# Antibody Fv variants against cysteine synthase

The target is cysteine synthase from Bacillales: MLSKWLTSLEENGVKVETVIEKTELVEGDILNGSVYVTSLTEDEEDKIDYISLLVLCEELDGEFSIIGKHSFQLVGGIRSKDGEIIPFEIIPDERWVCGKDEQLIFQTTVVFLDGVEIEEKGVITYSAME

The starting Fv, numbered sequentially along each chain: VH: EVQLVQSGAEVKKPGASVKVSCKASGYTFTGYDMHWVRQAPGQGLEWIGGIDPKFGYTVYRRKFQGRVTMTADTSTSTVYMELSSLRSEDTAVYYCAREYGQSAPGVWGQGTLVTVSS VL: DVQVTQSPSSLSASVGDRVTITCRSSQSGGKGIKNDNLSWYLHKPGKAPQLLIYETSNRASGVPDRFSGSGSGTDFTLTISSLQPEDFATYYCMQDILGVKTFGQGTKVEIK

In silico complex, binder last:
């Protein structure tokens, strides 16, 4: 079964979408995906400072613990009318097995040059091999 | 044993560029981000930026954007930091540091003194 | 921009004393995120910095039990329970927000 998880963020005339290969991972898997950055206007000014991809554990109190992160800046900004495609890999470790009744969360955060930050979350799973 | 060995000290004039190397051993080079941190004389530690050695993606502190370039050569397990348009205030010891776990620069090179003087 | 301020800027203490250093950030680690990626470092002249504490309270490998970290939100503390001669150094906190890292200005600990 192929699952694609998508977060979609829209602000300051840009759209940032994150697509991952699969949302259900097991020990030995790598979290593979791509970030798609698209200009929604003809304004080609660079508005994004950087993008941060977080792996979080949602704890019983509803708050999150960071267990992984991957951040990058767009080289030269959005240079194409068709947008940019940015592949990524995040290698899991033992912390990705959240505690009982906790959820593993993937978050995309976009930080803009004007200081605005926007974010969206989705659920993923990671199971240790027995 | 994880080791980071940096290139030797440099003396440069204002307006020049410097490229500092950091050769890694004892771990899977592409599995961990590498960071650069400097300390100017009489000053504290200052994070410059980091690089994902597998994909070459970087994040730089805003004040260095446009003057710094970090690269990685997986065939030699070496990360480079190049700082251009040097000024006297860029005189500092420059450190490379491998990510410890997934959050902090934690395994450090020995440092490289870069002196910028007229 | 995130600002990170340590207190005190310097202190003098005797071997065996309990030493406490605080770190205050202008920004927490994000909406609903309870653990800031706050780290503590020891730095001696002529040496590379040494990671002591990561993720607020976890000791790095090989770091003695006398070092402990605590805090949440914007306020964090490094405690040295019984100061040893080798502990004189400058201590730095570092906050990591979304992969961007900011050091405090440092706290110099001198042993009498």
């Amino acid at each position: 079964m192929l699952s694609k998880w998508l977060t979609s963020l829209e602000e300051n005339g840009v759209k940032v979408e994150t697509v991952i290969e699969k949302t259900e991972l097991v020990e030995g898997d790598i979290l593979n995906g791509s970030v798609y950055v698209t200009s929604l206007t003809e304004d080609e000014e660079d508005k994004i400072d950087y993008i941060s991809l977080l792996v979080l554990c949602e704890e019983l109190d509803g708050e999150f613990s960071i267990i992984g992160k991957h951040s990058f800046q767009l080289v030269g900004g959005i240079r194409s009318k068709d947008g940019e495609i940015i592949p990524f890999e995040i290698i899991p470790d033992e912390r990705w097995v959240c505690g009982k009744d906790e959820q593993l969360i993937f978050q995309t955060t976009v930080v803009f040059l004007d200081g605005v930050e926007i974010e969206e979350k989705g659920v993923i799973t990671y199971s240790a091999m027995e | 044993e994880v080791q980071l060995v940096q290139s030797g000290a440099e003396v440069k004039k204002p307006g020049a560029s410097v490229k500092v190397s950091c050769k890694a051993s004892g771990y899977t080079f592409t599995g961990y981000d590498m960071h650069w941190v400097r300390q100017a004389p009489g000053q504290g530690l200052e994070w410059i930026g980091g690089i994902d050695p597998k994909f070459g993606y970087t994040v730089y502190r805003r004040k260095f954007q446009g003057r710094v370039t970090m690269t990685a050569d997986t065939s030699t397990s070496t990360v480079y930091m190049e700082l251009s348009s040097l000024r006297s205030e860029d005189t500092a010891v420059y450190y490379c540091a491998r990510e410890y776990g997934q959050s902090a620069p934690g395994v450090w090179g020995q440092g490289t003194l870069v002196t910028v003087s007229s | 921009d995130v600002q990170v301020t340590q207190s005190p800027s310097s202190l003098s203490a005797s071997v065996g004393d309990r030493v406490t250093i605080t770190c205050r950030s202008s920004q927490s680690g994000g909406k609903g995120i309870k653990n800031d990626n706050l780290s503590w470092y020891l730095h001696k002249p002529g040496k590379a910095p040494q990671l002591l504490i990561y993720e607020t309270s976890n000791r790095a490998s090989g770091v003695p039990d006398r070092f402990s970290g605590s805090g949440s939100g914007t306020d964090f503390t490094l405690t040295i329970s019984s100061l040893q001669p080798e502990d004189f150094a400058t201590y730095y906190c570092m906050q990591d927000i979304l992969g961007v890292k900011t050091f405090g200005q440092g706290t110099k600990v001198e042993i009498k």

All structures and binding effects here are computed, not measured, and may be mistaken.

## Light G99→E

Light G99, in CDR-L3, only grazes target K69 and S71. With glutamate in its place, predicted binding is essentially unchanged, and the starting design is kept. The new side chain rests against both residues but forms no salt bridge with the lysine, while heavy Q102 loses contact with target G68. Simply placing an acid near a base appears insufficient.

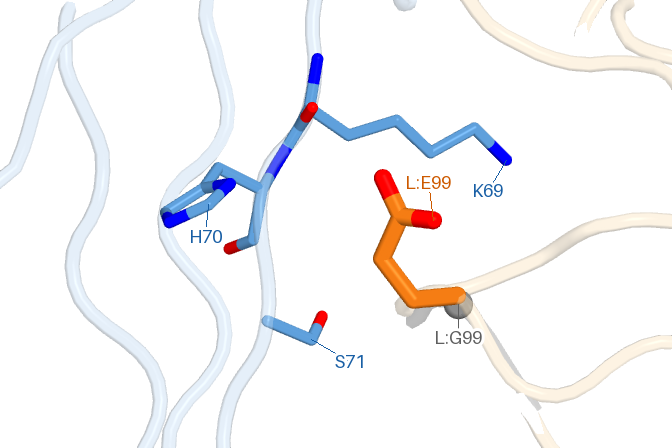
Light G99→E beside target K69, H70 and S71, with the old side chain gray, the new one orange and target residues blue. Dashes in these pictures mark polar contacts in a single prediction; the description keeps to bonds found in a majority of the models.

## Heavy D33→Y

Heavy D33, in CDR-H1, has no consistent partner on the target. Predicted affinity increases with tyrosine, and the mutation is carried forward.

The tyrosine forms a hydrogen bond to the backbone of target S71. Its longer side chain probably spans a gap that aspartate cannot, outweighing lost packing against target G68, F72 and E89.

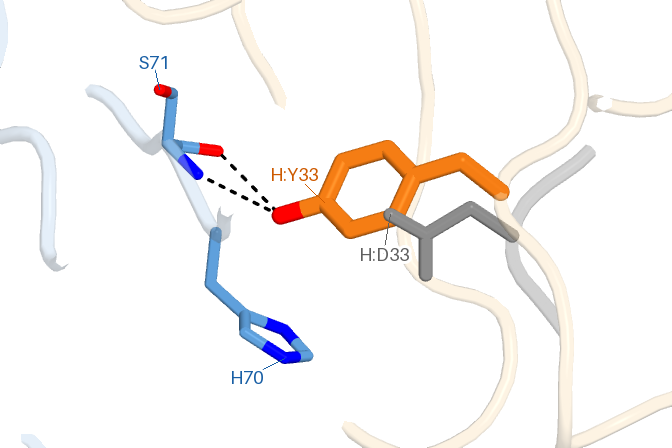
Heavy D33→Y with target H70 and S71.

## Heavy Q102→L

In CDR-H3, heavy Q102 hydrogen-bonds to the backbone of target I67 and G68 and lies against target I67 and R95. The leucine design scores above the best design so far and replaces it.

Leucine settles along target I66, I67 and G68. Elsewhere, heavy K54 regains its packing against target E89, and light E55 its salt bridge with target R95. This nonpolar stretch of strand probably suits an aliphatic side chain, which covers it without the cost of stripping water from an amide.

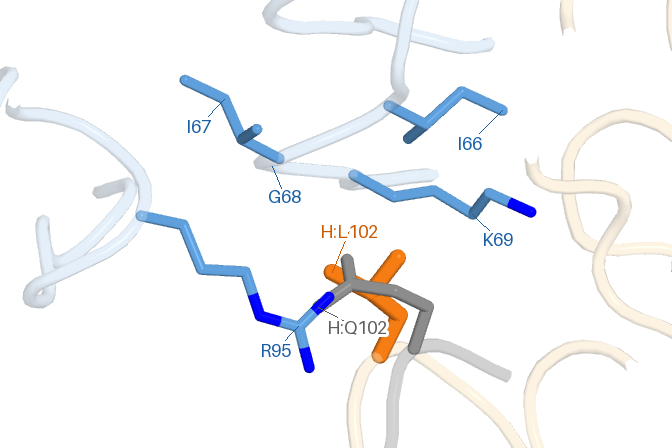
Heavy Q102→L with target I66, I67, G68, K69 and R95.

## Light K34→F / light E55→K

Light K34, in CDR-L1, touches target E59 and E63, forms a salt bridge with target D61, and pairs its backbone with that of target F64. Light E55, in CDR-L2, forms a salt bridge with target R95. With phenylalanine and lysine at these respective positions, predicted binding is far weaker, and neither mutation is kept.

The calculation cannot place this binder reliably, so its contacts are unknown. Lost charge complementarity is a plausible cause: one mutation takes a cation from an acidic patch, and the other puts a cation near an arginine. Their effects cannot be separated.

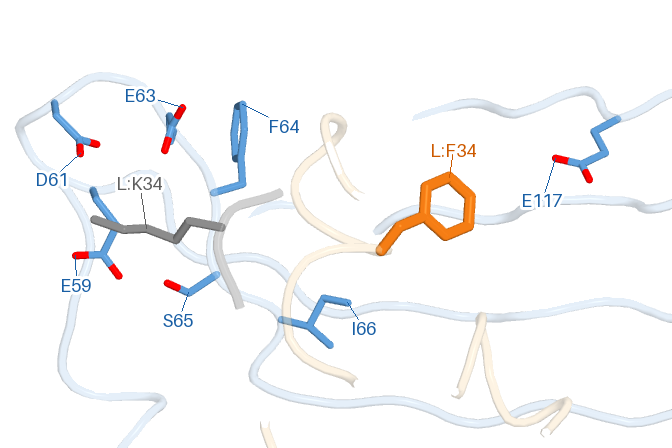
Light K34→F, overlaid on the earlier design's pose, near target E59, D61, E63 and F64.

## Heavy L102→Y / light D96→S

Heavy L102 covers target I66, I67 and G68, and light D96, in CDR-L3, forms a salt bridge with target K69. Changing them to tyrosine and serine is strongly disfavored by the calculation, and the best design so far stands.

The binder adopts a different pose, in which heavy Y102 meets target S80 and light S96 has no stable partner. The ring may fit poorly against the strand, the lost ion pair may have helped orient the binder, or both.

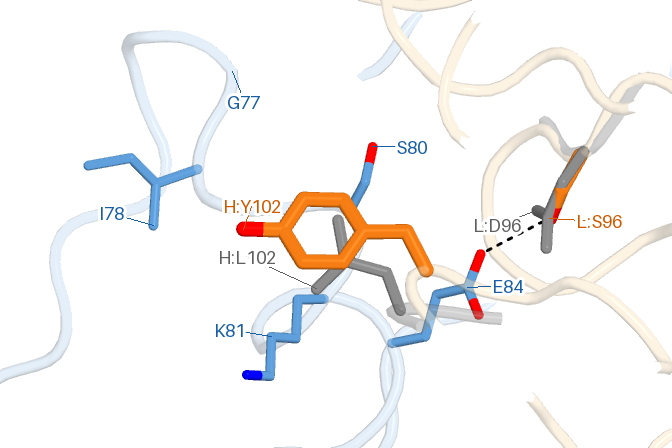
Heavy L102→Y / light D96→S, with the old binder overlaid on the new pose, near target G77, I78, S80, K81 and E84.

## Light D96→Y

Here light D96, the ionic partner of target K69, changes alone to tyrosine. Predicted affinity decreases, so aspartate stays.

The ring lies against target K69 but cannot balance its charge. Nearby, light K34 switches its salt bridge from target D61 to E59, and CDR-L1 gains packing against target F64. The heavy chain loses packing at target E89 and a hydrogen bond to target L113. Although the changes are widespread, they suggest that charge matters more than bulk at this position.

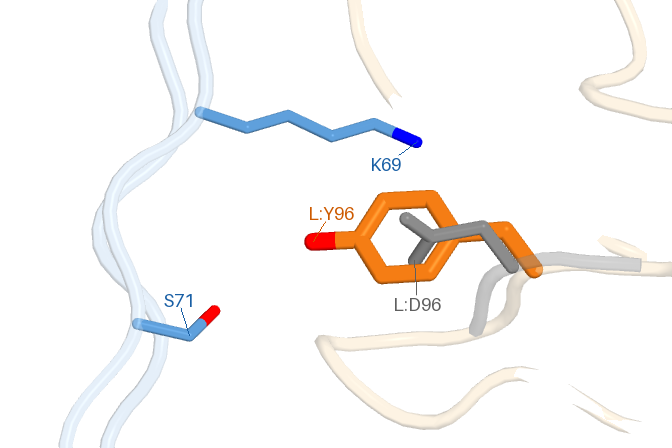
Light D96→Y with target K69 and S71.

## Heavy F55→L

Heavy F55, in CDR-H2, lies across target P87, F88 and E89. The leucine design scores about level with the best design so far, which keeps its phenylalanine. Leucine reaches only target F88, suggesting that a smaller hydrophobic group suffices and that the ring's wider coverage adds little.

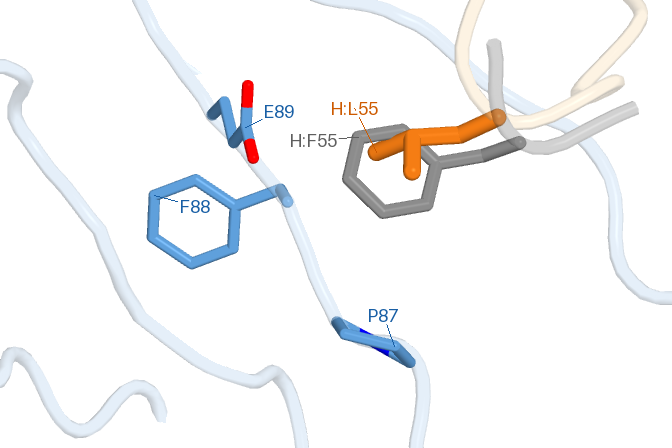
Heavy F55→L with target P87, F88 and E89.

## Light K34→R

Light K34 sits among target E59, D61 and E63, with its backbone bonded to target F64. Arginine leaves predicted affinity about the same, and lysine is retained.

Arginine preserves the salt bridge with target D61, the contact with E59 and the backbone bond, giving up only the contact with E63. Either cation seems able to serve this acidic patch.

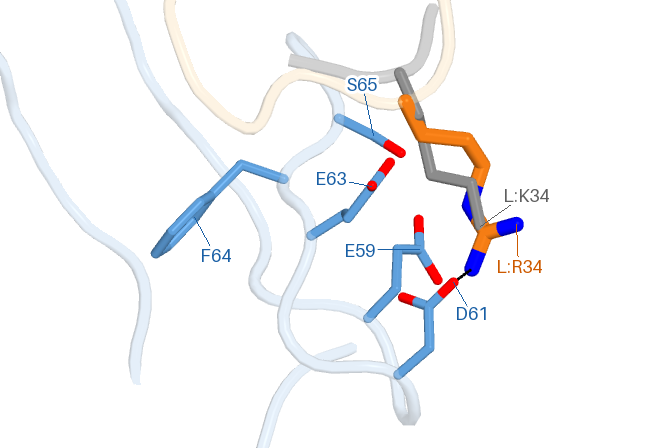
Light K34→R with target E59, D61, E63, F64 and S65.

## Light N37→L

Light N37, in CDR-L1, makes only glancing contact with target I66 and K69. Predicted binding is stronger with leucine, and this becomes the best design so far.

Leucine fits against both residues. It is close to asparagine in size, so the gain probably comes from matching nonpolar surface to the isoleucine and the hydrocarbon stem of the lysine. That apparently outweighs two side effects: light K101 approaches the like charge of target K69, and heavy R62 loses its hydrogen bond to the backbone of target L113.

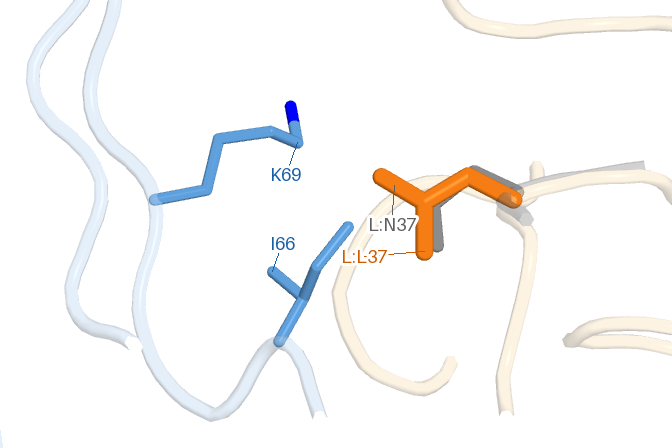
Light N37→L with target I66 and K69.

## Heavy P105→L / light G32→M

Heavy P105, in CDR-H3, has no lasting contact with the target, while light G32, in CDR-L1, shares a backbone hydrogen bond with target F64. Replacing them with leucine and methionine is favored by the calculation, and both mutations are carried forward.

Methionine keeps the backbone bond and adds packing against target E63 and F64. Heavy L105 still finds no partner, but heavy L102 now reaches target K69, and heavy R62 recovers its bond to target L113. Packing at target H70 and E59 is lost. The benefit could come from the added surface, an altered CDR-H3 shape or both, so neither mutation can be credited alone.

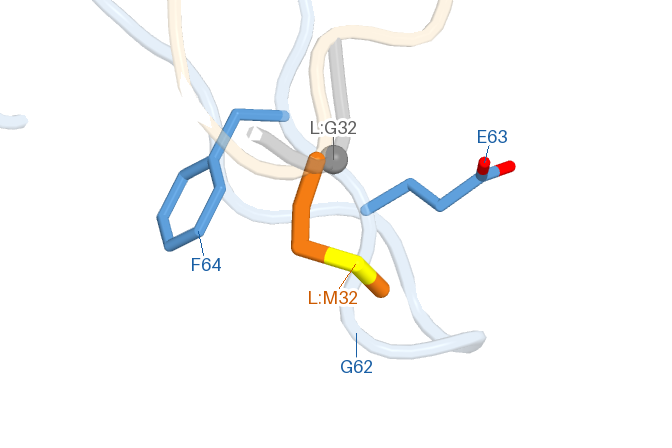
Light G32→M with target G62, E63 and F64.

## Light I33→Y

Light I33, in CDR-L1, leans on target I66. The tyrosine design scores below the best design so far and is set aside.

The ring touches target L56 and F64 as well as I66, and light K31 gains a salt bridge with target E119. However, light M32 loses its backbone bond to target F64 and its contact with E63, and heavy L102 withdraws from target K69. Accommodating the ring probably shifts the loop out of alignment with the target strand, at a cost the extra contacts do not repay.

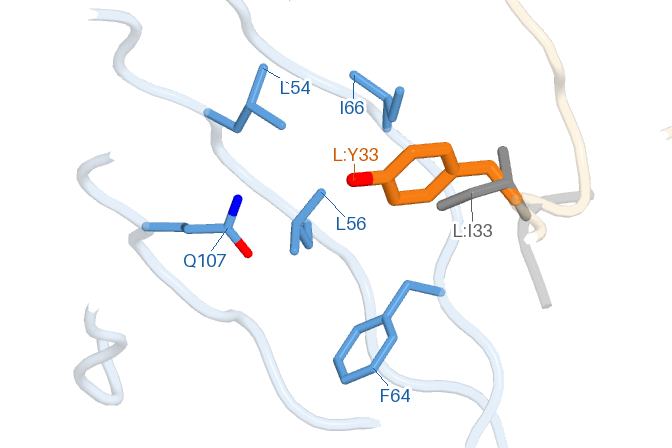
Light I33→Y with target L54, L56, F64, I66 and Q107.

## Heavy E99→R

Heavy E99, in CDR-H3, just brushes target K69. With arginine, predicted affinity decreases sharply, and glutamate stays.

No dependable pose emerges, so contacts cannot explain the result. A likely reason is that arginine brings bulk and positive charge close to target K69, which already has light K101 nearby. A residue with little direct contact may still matter through electrostatics or loop structure.

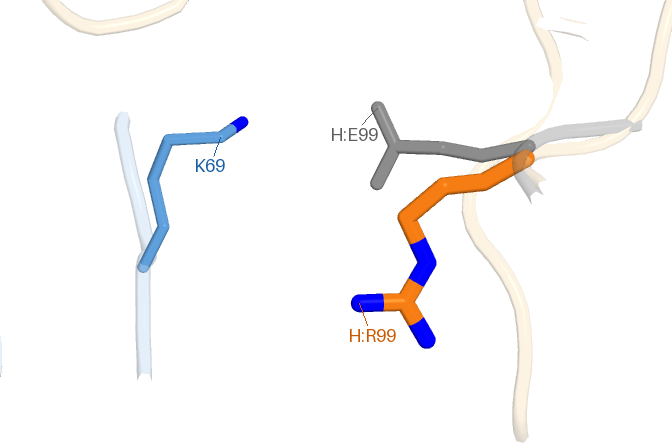
Heavy E99→R, overlaid on the earlier design's pose, near target K69.

## Heavy G106→D / light M32→N

Heavy G106, in CDR-H3, does not steadily engage the target, whereas light M32 touches target E63 and F64 and bonds to the latter's backbone. With aspartate and asparagine in their places, predicted binding is about the same, and neither is adopted.

The aspartate also lacks a partner. Asparagine keeps the backbone bond without methionine's packing, and CDR-H2 loses some contact with target P87, F88 and E89. Unless the two mutations offset each other, the methionine side chain's contacts appear dispensable.

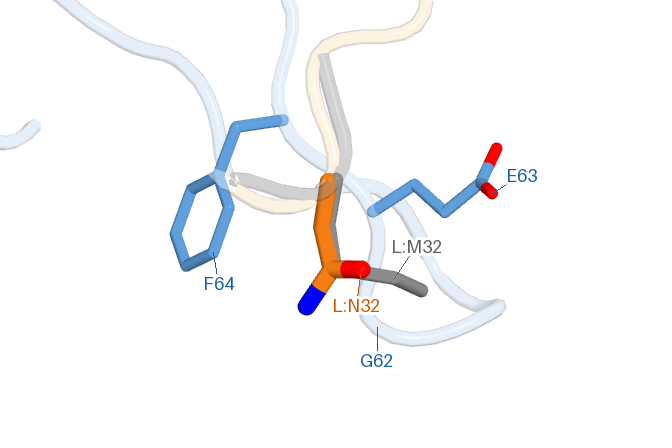
Light M32→N with target G62, E63 and F64.

## Light I97→L

Light I97, in CDR-L3, is only marginally in contact with target Y50. The calculation shows no clear preference between it and leucine, so isoleucine remains. Leucine is equally peripheral, and heavy K54 loses packing against target E89 at no evident cost. Swapping isomers probably matters little at a position so loosely engaged.

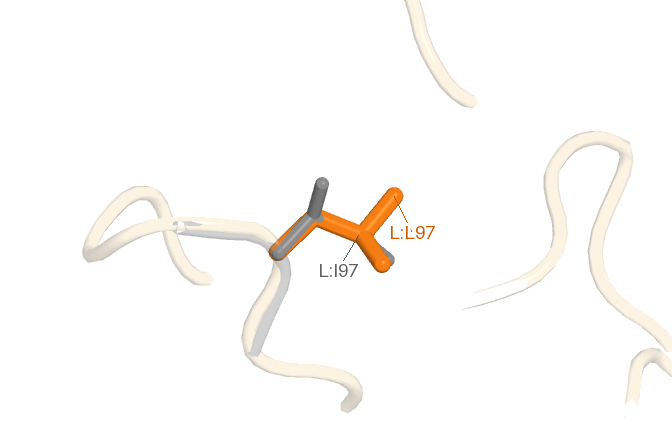
Close-up of light I97→L.

## The resulting design

The best design overall carries heavy D33→Y / Q102→L / P105→L and light G32→M / N37→L. Its predicted binding is far stronger than that of the starting design, and its interface is modelled with confidence.

Its sequence is: VH: EVQLVQSGAEVKKPGASVKVSCKASGYTFTGYYMHWVRQAPGQGLEWIGGIDPKFGYTVYRRKFQGRVTMTADTSTSTVYMELSSLRSEDTAVYYCAREYGLSALGVWGQGTLVTVSS VL: DVQVTQSPSSLSASVGDRVTITCRSSQSGGKMIKNDLLSWYLHKPGKAPQLLIYETSNRASGVPDRFSGSGSGTDFTLTISSLQPEDFATYYCMQDILGVKTFGQGTKVEIK

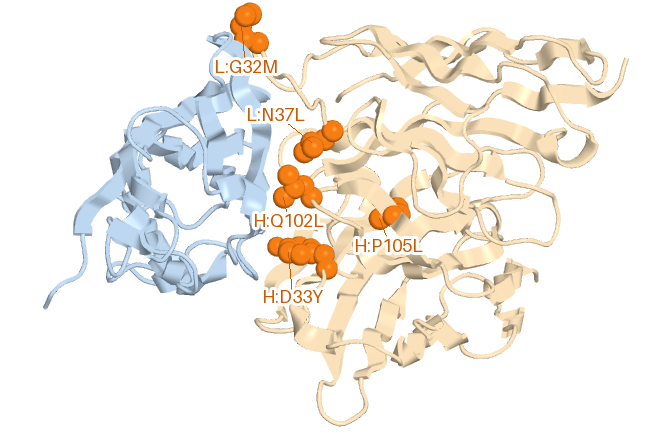
The whole final complex, with the target pale blue, the binder pale orange and side chains that differ from the start as orange spheres.

## What the target wants from a binder

The predictions favor aliphatic side chains over the target strand from I66 to K69, with leucine at heavy 102 and light 37 and isoleucine at light 33. They also favor tyrosine at heavy 33, which hydrogen-bonds to target H70 in the final model. Around target K69, they prefer acids at light 96 and heavy 99, while another at light 99 adds nothing evident.

CDR-L1 pairs with the backbone of target F64 through light 32 and 34, and lysine or arginine serves equally at light 34. Light E55 complements target R95, and heavy 55 accepts phenylalanine or leucine against target F88. Heavy Y57, V59 and R62 and light L98 also sit in the modelled interface, but their preferences are untested.

The calculation disfavors tyrosine at light 33 or 96 and, more strongly, arginine at heavy 99. It also strongly disfavors light K34→F / light E55→K and heavy L102→Y / light D96→S, each judged only as a pair. Added contact appears to help when it suits the local chemistry and leaves the backbone pairing and the acids around target K69 in place.